# Shaping a minibinder against a bacterial DUF458 protein

The target is a DUF458 domain-containing protein from bacteria.

Target sequence: MEAKESLTFKTAYGKKLEETELISEIKQFIAADEKFSYKVLVGTDSERHHEYVDFVSVIVVHRVGMGARYFWRRTLLKEKMEMQRRLWQEALDSLEVSRELLKLLVEIKDSFSFEMHIDVGKNGKSQTVMSEIANLVRGYGVAFKFKPDAYAASTIADRLI

Starting binder sequence: MLEELKEIVRRISEEYGVSERMLNKLLNLAEKFVEYIEEQPEAKEVFIDIVELIAELERERRQ

In silico complex, binder last:
Amino acid sequence: MEAKESLTFKTAYGKKLEETELISEIKQFIAADEKFSYKVLVGTDSERHHEYVDFVSVIVVHRVGMGARYFWRRTLLKEKMEMQRRLWQEALDSLEVSRELLKLLVEIKDSFSFEMHIDVGKNGKSQTVMSEIANLVRGYGVAFKFKPDAYAASTIADRLI
Amino acid sequence: MLEELKEIVRRISEEYGVSERMLNKLLNLAEKFVEYIEEQPEAKEVFIDIVELIAELERERRQ
């Protein structure tokens, strides 16, 4: 089942944006000052509770050198998850947000660079495979960033969880 | 498991019009990813999403 969720996110001040509103906000921010370089970042972080796991996905639109706007979405899963499972789920959530976001922003694809902030744990083999993926997608203007370089989602998620 | 992943890669590649060169790279990636899928089922969905992302990017580049 290809369950594609609509991108419904909240602004930094808590206003809920439906997908069309989210995309309009991002496009307007980028269009407002074309002299800057723009970077769009997506990341997901999680926190385990007794009977559920709390996931927060973040979209950051960074006007390089001049601030940022961020949007976030919180999802609760009623499951027990060990850390490695949570990390794969974080990666999955970030990929799903990123895939949909990139499709919706295709008209302005040349106006920003794109990054995903991914943490797959300390397994050396998984990091090697993810590095190969990062090299492969770089030719399309997409970057994978790994911890410790994957800081944006963790910072925002800590403030919201 | 590996042959199932390769079949998925081929079907996505055909649907999106992925080049033969990129198809071969994705098939090689499946070989490296199978170990993680056997340990953690969520890795399969991550792999499929990565393949779809790359296929989408390839299609968009061709416009």
């Amino acid at each position: 089942m290809e369950a594609k969720e609509s991108l419904t996110f909240k602004t930094a001040y808590g206003k809920k944006l439906e997908e069309t509103e989210l995309i309009s906000e991002i496009k307007q921010f980028i269009a407002a000052d074309e002299k800057f370089s723009y970077k769009v970042l997506v990341g997901t972080d999680s926190e385990r509770h007794h009977e559920y796991v709390d996931f927060v996905s973040v979209i950051v639109v960074h006007r390089v050198g001049m601030g940022a706007r961020y949007f976030w979405r919180r999802t609760l899963l009623k499951e027990k998850m060990e850390m490695q499972r949570r990390l794969w789920q974080e990666a999955l959530d970030s990929l799903e947000v990123s895939r949909e976001l990139l499709k919706l922003l295709v008209e302005i694809k040349d106006s920003f660079s794109f990054e995903m902030h991914i943490d797959v744990g300390k397994n050396g083999k998984s990091q090697t495979v993810m590095s190969e993926i990062a090299n492969l997608v770089r030719g399309y203007g997409v970057a994978f960033k790994f911890k410790p370089d994957a800081y944006a989602a963790s910072t925002i998620a800590d403030r919201l969880i | 498991m590996l042959e199932e992943l390769k079949e998925i890669v081929r079907r996505i590649s055909e649907e999106y019009g992925v080049s033969e060169r990129m198809l071969n790279k994705l098939l090689n990636l499946a070989e490296k990813f199978v170990e993680y899928i056997e340990e953690q089922p969520e890795a399969k969905e991550v792999f499929i999403d990565i393949v779809e992302l790359i296929a989408e990017l390839e299609r968009e580049r061709r416009q």

All structures and binding effects here are computed predictions, not experimental results.

## Helix 3 beside the target's R99

Step 1, D49W, is predicted to weaken binding. On binder helix 3, D49 rests against target L95 and forms a salt bridge with target R99, although it also lies near the like charge of target E96. Tryptophan removes that repulsion and spreads over target L92, L95, E96 and R99, but the bridge goes, and binder L53 loses contact with R99. The charge pair may be worth more than the added surface. The starting design remains the baseline, the best design so far, on which each step builds.

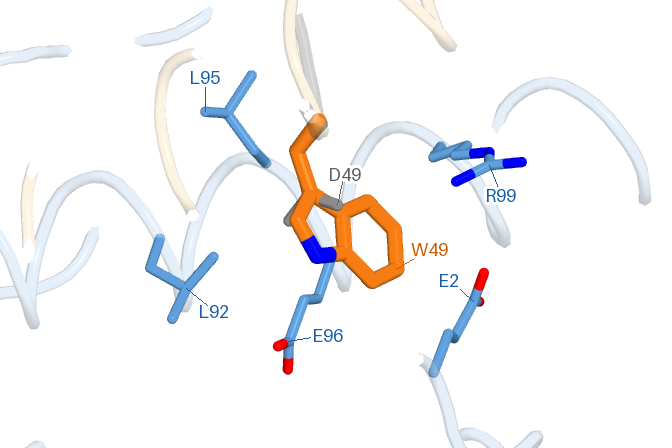
D49W near target L92, L95, E96 and R99, with the old side chain gray, the new one orange and target residues blue. Only one of the repeated predictions is pictured each time, with dashes for its possible hydrogen bonds; a bond that most other predictions lack is treated as absent in the text.

Step 2, D49F/E60M, also lowers predicted affinity and is dropped. F49 covers the same target residues as tryptophan and likewise gives up the bridge, while M60 gains contact with target L102 and V106. Binder F33 and Y36 lose their respective contacts with target W88 and K125. The resemblance to step 1 points to position 49, though this pair cannot isolate it.

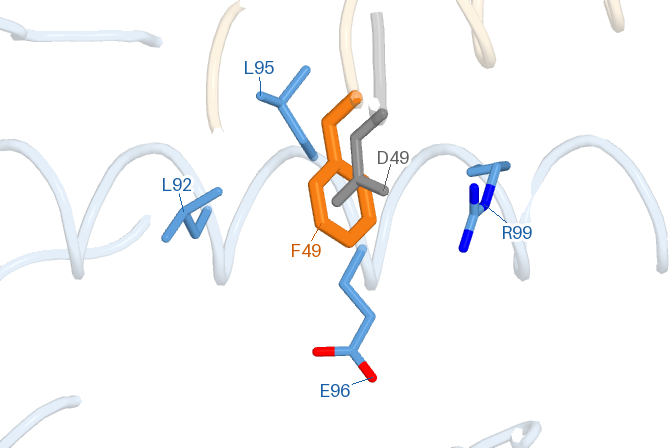
D49F beside target L92, L95, E96 and R99.

## Charged positions on helices 2 and 3

Step 3, K32Q/E45R, is predicted to strengthen binding. On binder helix 2, Q32 trades the lysine's salt bridge with target E132 for contact with target V129. On helix 3, R45 keeps target L92 and reaches target M1. An arginine may also suit the nearby acidic target E96 better than a glutamate does, but either mutation could supply the gain. Both enter the baseline.

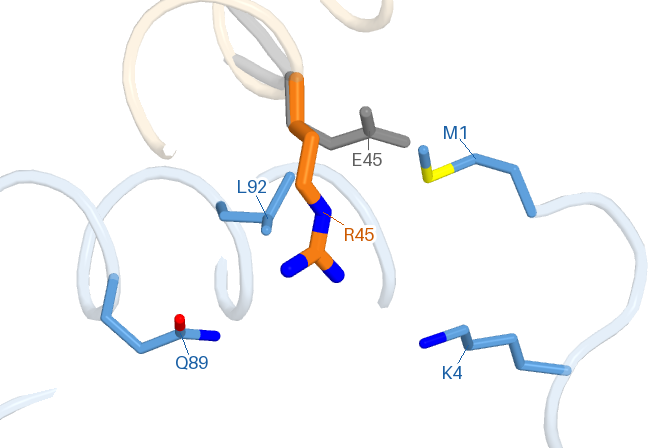
E45R with target M1, K4, Q89 and L92.

Step 4, E52L/I54V, strengthens predicted binding and becomes the baseline. L52 still lies against target R99, without the salt bridge that E52 made. Leucine favors helices and can cover the aliphatic part of an arginine, which may compensate. Where I54 pressed against target L136 and V137, the smaller V54 only grazes target V137 and Y140. The contacts alone do not explain the improvement.

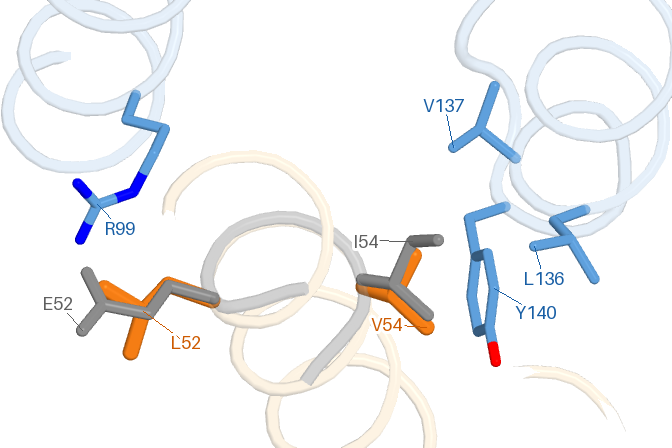
E52L and I54V with target R99, L136, V137 and Y140.

Step 5, L52D/E60D, is predicted to weaken binding greatly. D52 restores a salt bridge to target R99. Binder E60, which touches target V106 in the current baseline, gives way to an aspartate with a backbone hydrogen bond to target K109. Aspartate is a poor helix former, so placing two in helix 3 plausibly costs more than these polar contacts return. Neither is kept.

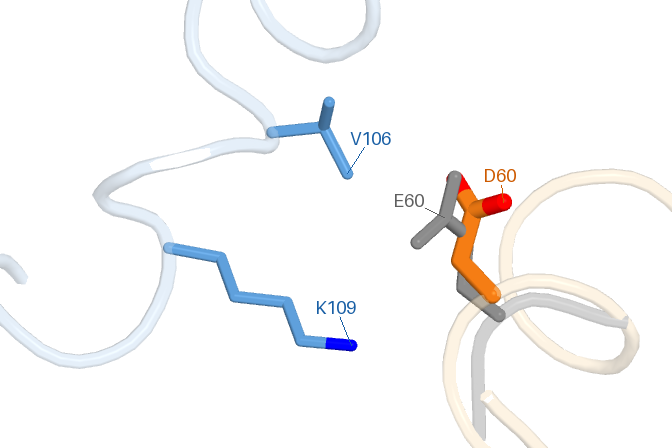
E60D near target V106 and K109.

Step 6, E35P/E56K, brings a large predicted loss of binding and is discarded. Proline removes the salt bridge from binder E35 to target K125 and probably strains helix 2. K56 replaces bridges to target R99 and K103 with a positive charge close to R99. The binder shifts on the target, and both mutations are credible causes.

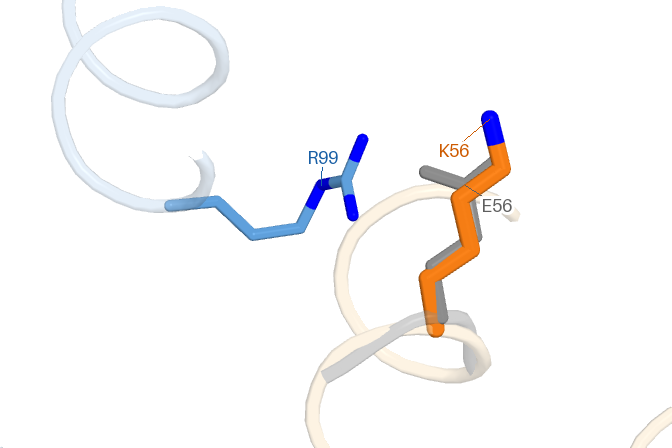
E56K beside target R99, with the old binder laid onto the new pose.

## Around the target's W88 and I133

Step 7, Y36L, is predicted to strengthen binding. On binder helix 2, Y36 contacts target W88, K125, S126 and V129 and hydrogen-bonds to the backbone of K125 and S126. Leucine retains W88, K125 and V129 without those bonds. A compact nonpolar side chain seems sufficient here, perhaps because the tyrosine's hydrogen bonds did little more than repay the cost of taking its hydroxyl out of water. L36 joins the baseline.

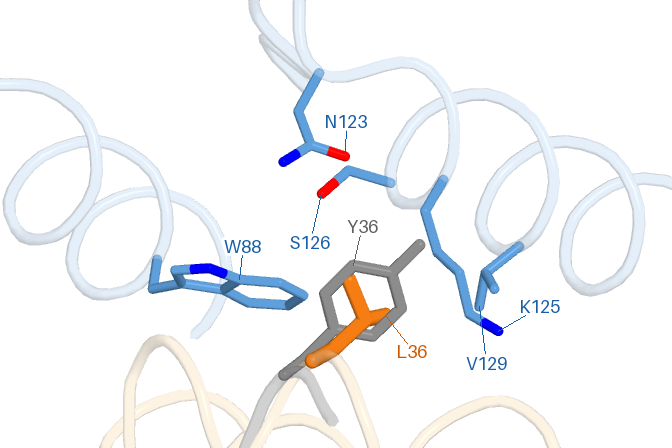
Y36L among target W88, K125, S126 and V129.

Step 8, F33M/R61Q, leaves predicted binding about the same. Binder F33 spans target W88, V129 and I133, whereas methionine reaches only V129. Q61 lies on target Y140 just as R61 did. A new salt bridge from binder E39 to target K125 and a hydrogen bond from binder Q40 to target W88 may offset the lost packing. The baseline is unchanged.

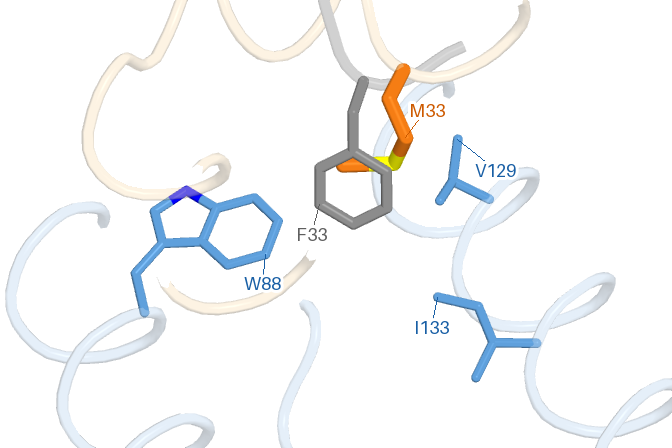
F33M with target W88, V129 and I133.

Step 9, M22T/I50T, makes little difference to predicted binding and is not adopted. Binder M22 meets target L136 and Y140, while T22 merely brushes Y140. T50 keeps target I133 but loses target L95. Threonine preserves the branched shape of isoleucine, and binder V54 gains contact with Y140, which may explain why the smaller side chains are tolerated.

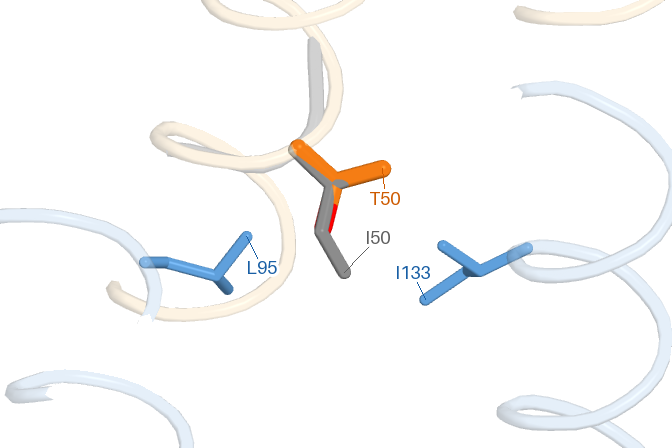
I50T with target L95 and I133.

## The target's surface from E132 to Y140

Step 10, V54P/E58Q, is predicted to weaken binding sharply, and the baseline stands. V54, which now sits against target L136, becomes a proline touching target V137 and Y140. Q58 loses both the hydrogen bond and the packing that E58 had with Y140. Binder E56 and L57 also lose their respective links to target K103 and V142, consistent with proline distorting helix 3, although E58Q may share the cost.

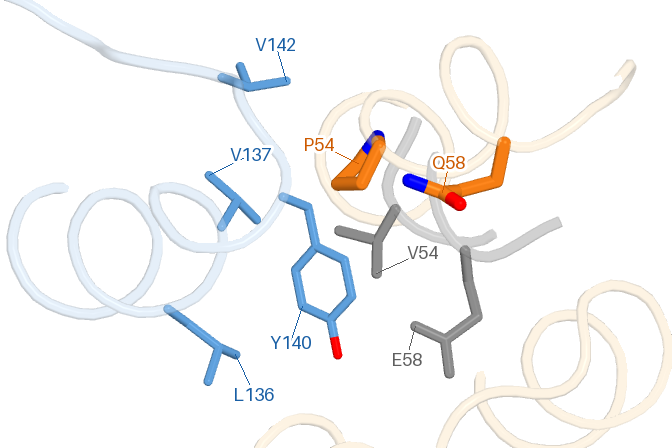
V54P and E58Q near target L136, V137, Y140 and V142.

Step 11, Q32R, has essentially no effect on predicted binding. Q32 only skims target K125, V129 and E132 in the baseline, and arginine rebuilds the salt bridge to E132 that the original lysine made. Competition from water may leave such a bridge with little net value. Q32 stays.

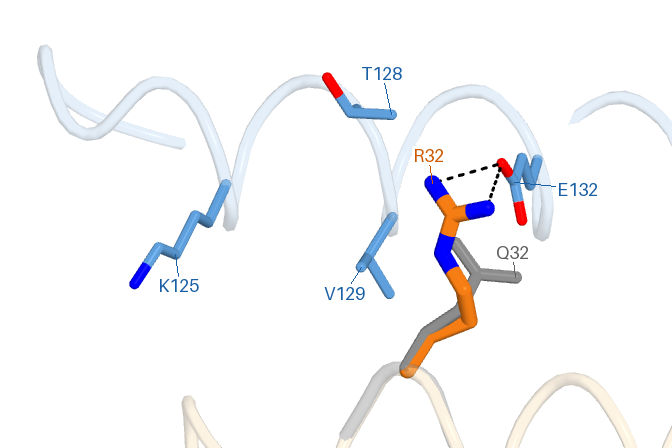
Q32R with target K125, T128, V129 and E132.

Step 12, I50F, weakens modelled binding, so I50 is retained. Phenylalanine keeps target I133 and loses target L95. Threonine lost the same contact in step 9 with no net penalty alongside M22T, so the bulk or shape of the ring is the likelier problem.

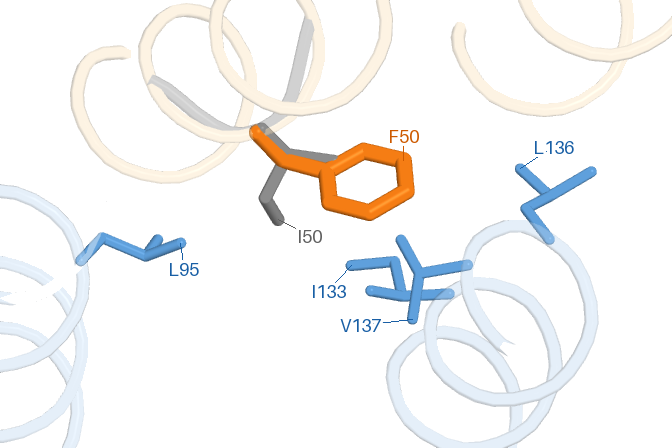
I50F among target L95, I133, L136 and V137.

Step 13, M22T/E60M, is predicted to bind about as well as the baseline and is not carried forward. T22 again gives up target L136. Where E60 touches only target V106, M60 adds target L102 and K103 and a backbone hydrogen bond to target K109. The two effects may cancel, or both may be small. Either reading fits D49F being the main liability in step 2.

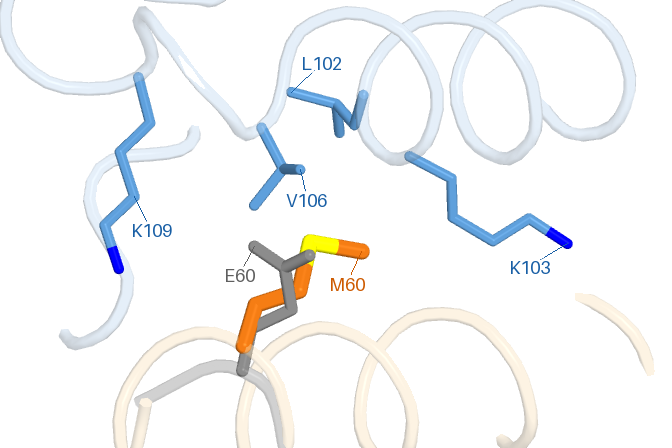
E60M beside target L102, K103, V106 and K109.

Step 14, A43S/L57M, greatly weakens predicted binding and is rejected. Binder A43 sits against target W88, a contact the more polar serine does not hold. M57 keeps target Y140 but exchanges target V142 for R99 and V137. The binder also loses Q40's contact with W88, F33's with target I133 and E42's salt bridge to target R85. These scattered losses suggest that the binder sits differently, through either mutation or both.

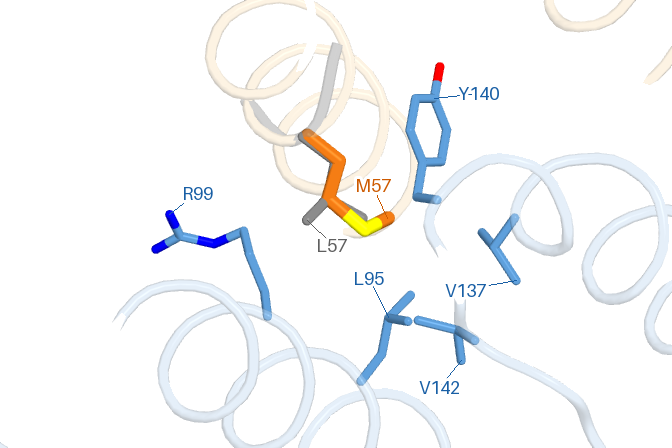
L57M with target R99, V137, Y140 and V142, with the old binder laid onto the new pose.

## Helix 2 and the far half of helix 3

Step 15, E39R, leaves predicted affinity level. At the end of binder helix 2, either side chain makes only glancing contact with target N123, which probably explains why reversing the charge matters so little. The baseline keeps E39.

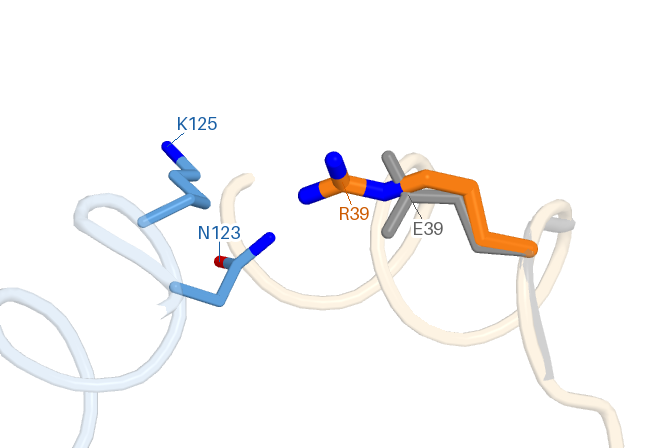
E39R near target N123 and K125.

Step 16, L52F/V54H, is predicted to weaken binding severely and is dropped. In the baseline, L52 lies on target R99 and V54 on target L136. The variant cannot be placed reliably on the target, so its contacts are unknown. Crowding by two larger rings, one of them polar, is only a possible explanation.

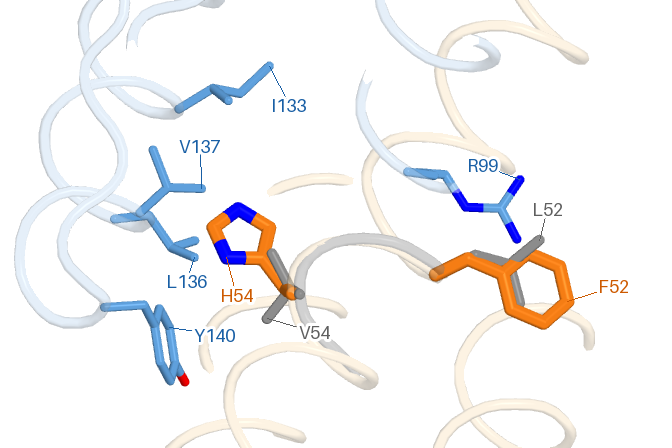
L52F and V54H near target R99, I133, L136 and Y140, with the variant laid onto the earlier design's pose.

Step 17, L36I/E56S, reduces predicted binding strength. I36 touches the same target residues as leucine, namely W88, K125 and V129, whereas S56 loses the salt bridges to target R99 and K103. Together with step 6, this suggests that the acid at binder position 56 matters, though isoleucine's lower helix propensity could contribute. Neither mutation is retained.

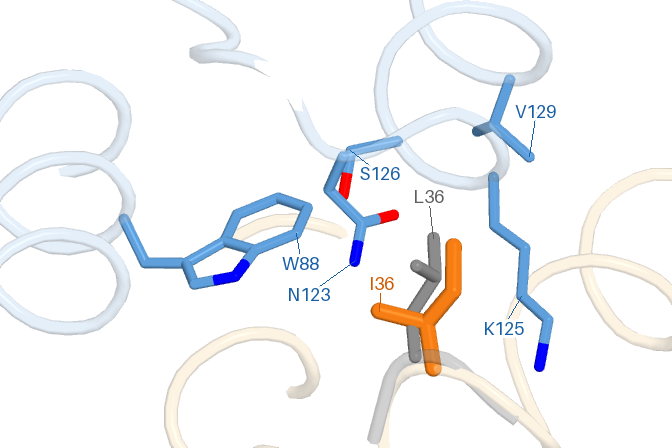
L36I with target W88, K125 and V129.

Step 18, L26W/L57G, is expected to weaken binding, and the baseline holds. Binder L26 scarcely reaches target L136, while tryptophan settles against both L136 and V137. Glycine, however, removes the side chain that covered target Y140 and V142, and binder D49 loses packing with target L92 and R99. An unfilled patch and a more flexible helix 3 may outweigh the new contacts.

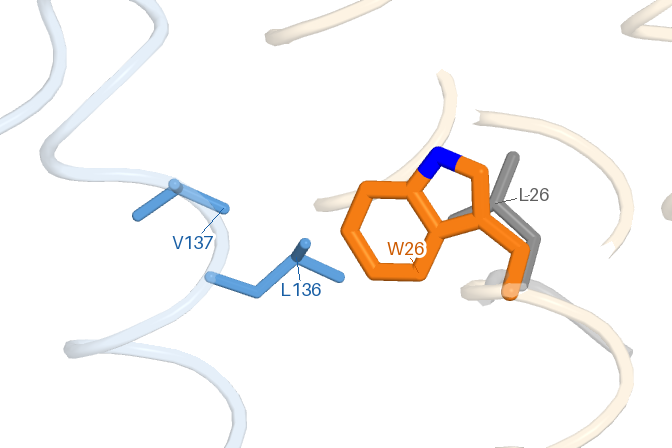
L26W beside target L136 and V137.

Step 19, L26Q/R61K, weakens predicted binding and is set aside. Q26 loses the leucine's marginal contact with target L136, K61 stays on target Y140 as the arginine did, and binder D49 slips away from target L92. These small contact changes do not clearly account for the result.

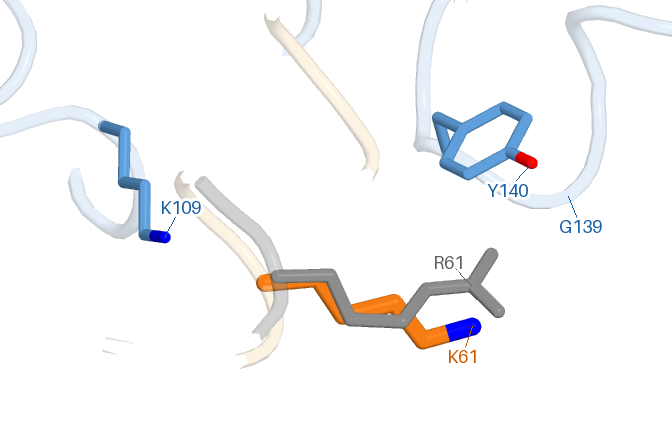
R61K near target K109, G139 and Y140.

## The whole interface

The best design is the baseline reached in step 7. It carries K32Q/Y36L/E45R/E52L/I54V, has a confidently modelled interface, and is predicted to bind far more strongly than the starting design.

Final binder sequence: MLEELKEIVRRISEEYGVSERMLNKLLNLAEQFVELIEEQPEAKRVFIDIVLLVAELERERRQ

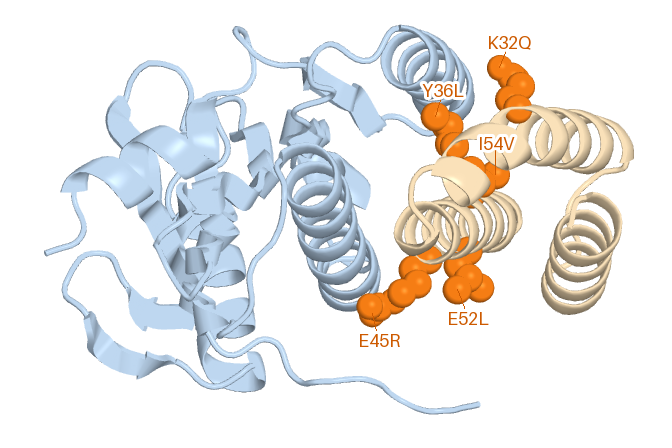
The final complex, with the target pale blue, the binder pale orange and side chains that differ from the start as orange spheres.

The predictions favor a nonpolar face built on binder helices 2 and 3. Binder F33, L36, A43 and V46 gather around target W88, I50 spans target L95 and I133, V54 meets target L136, and L57 covers target Y140 and V142. Moderate size seems to suit this face: leucine is favored over tyrosine at 36, and isoleucine over phenylalanine at 50. Support for alanine at 43, valine at 54 and leucine at 57 comes only from paired mutations.

Around target R99 and K103, the predictions favor acids at binder positions 49 and 56, with leucine at 52. In the final model, binder E42 also pairs with target R85, binder R45 pairs with target E96, and binder E58 hydrogen-bonds to target Y140. Binder positions 22 and 39 appear tolerant, as does 32 between glutamine and arginine.

The predictions argue against aromatic rings at binder positions 49 and 50 and, less directly, against bulky rings at 52 and 54 together or proline, glycine and extra aspartates within the contacting helices. They favor intact helices and well-fitting side chains over simply adding contacts or salt bridges.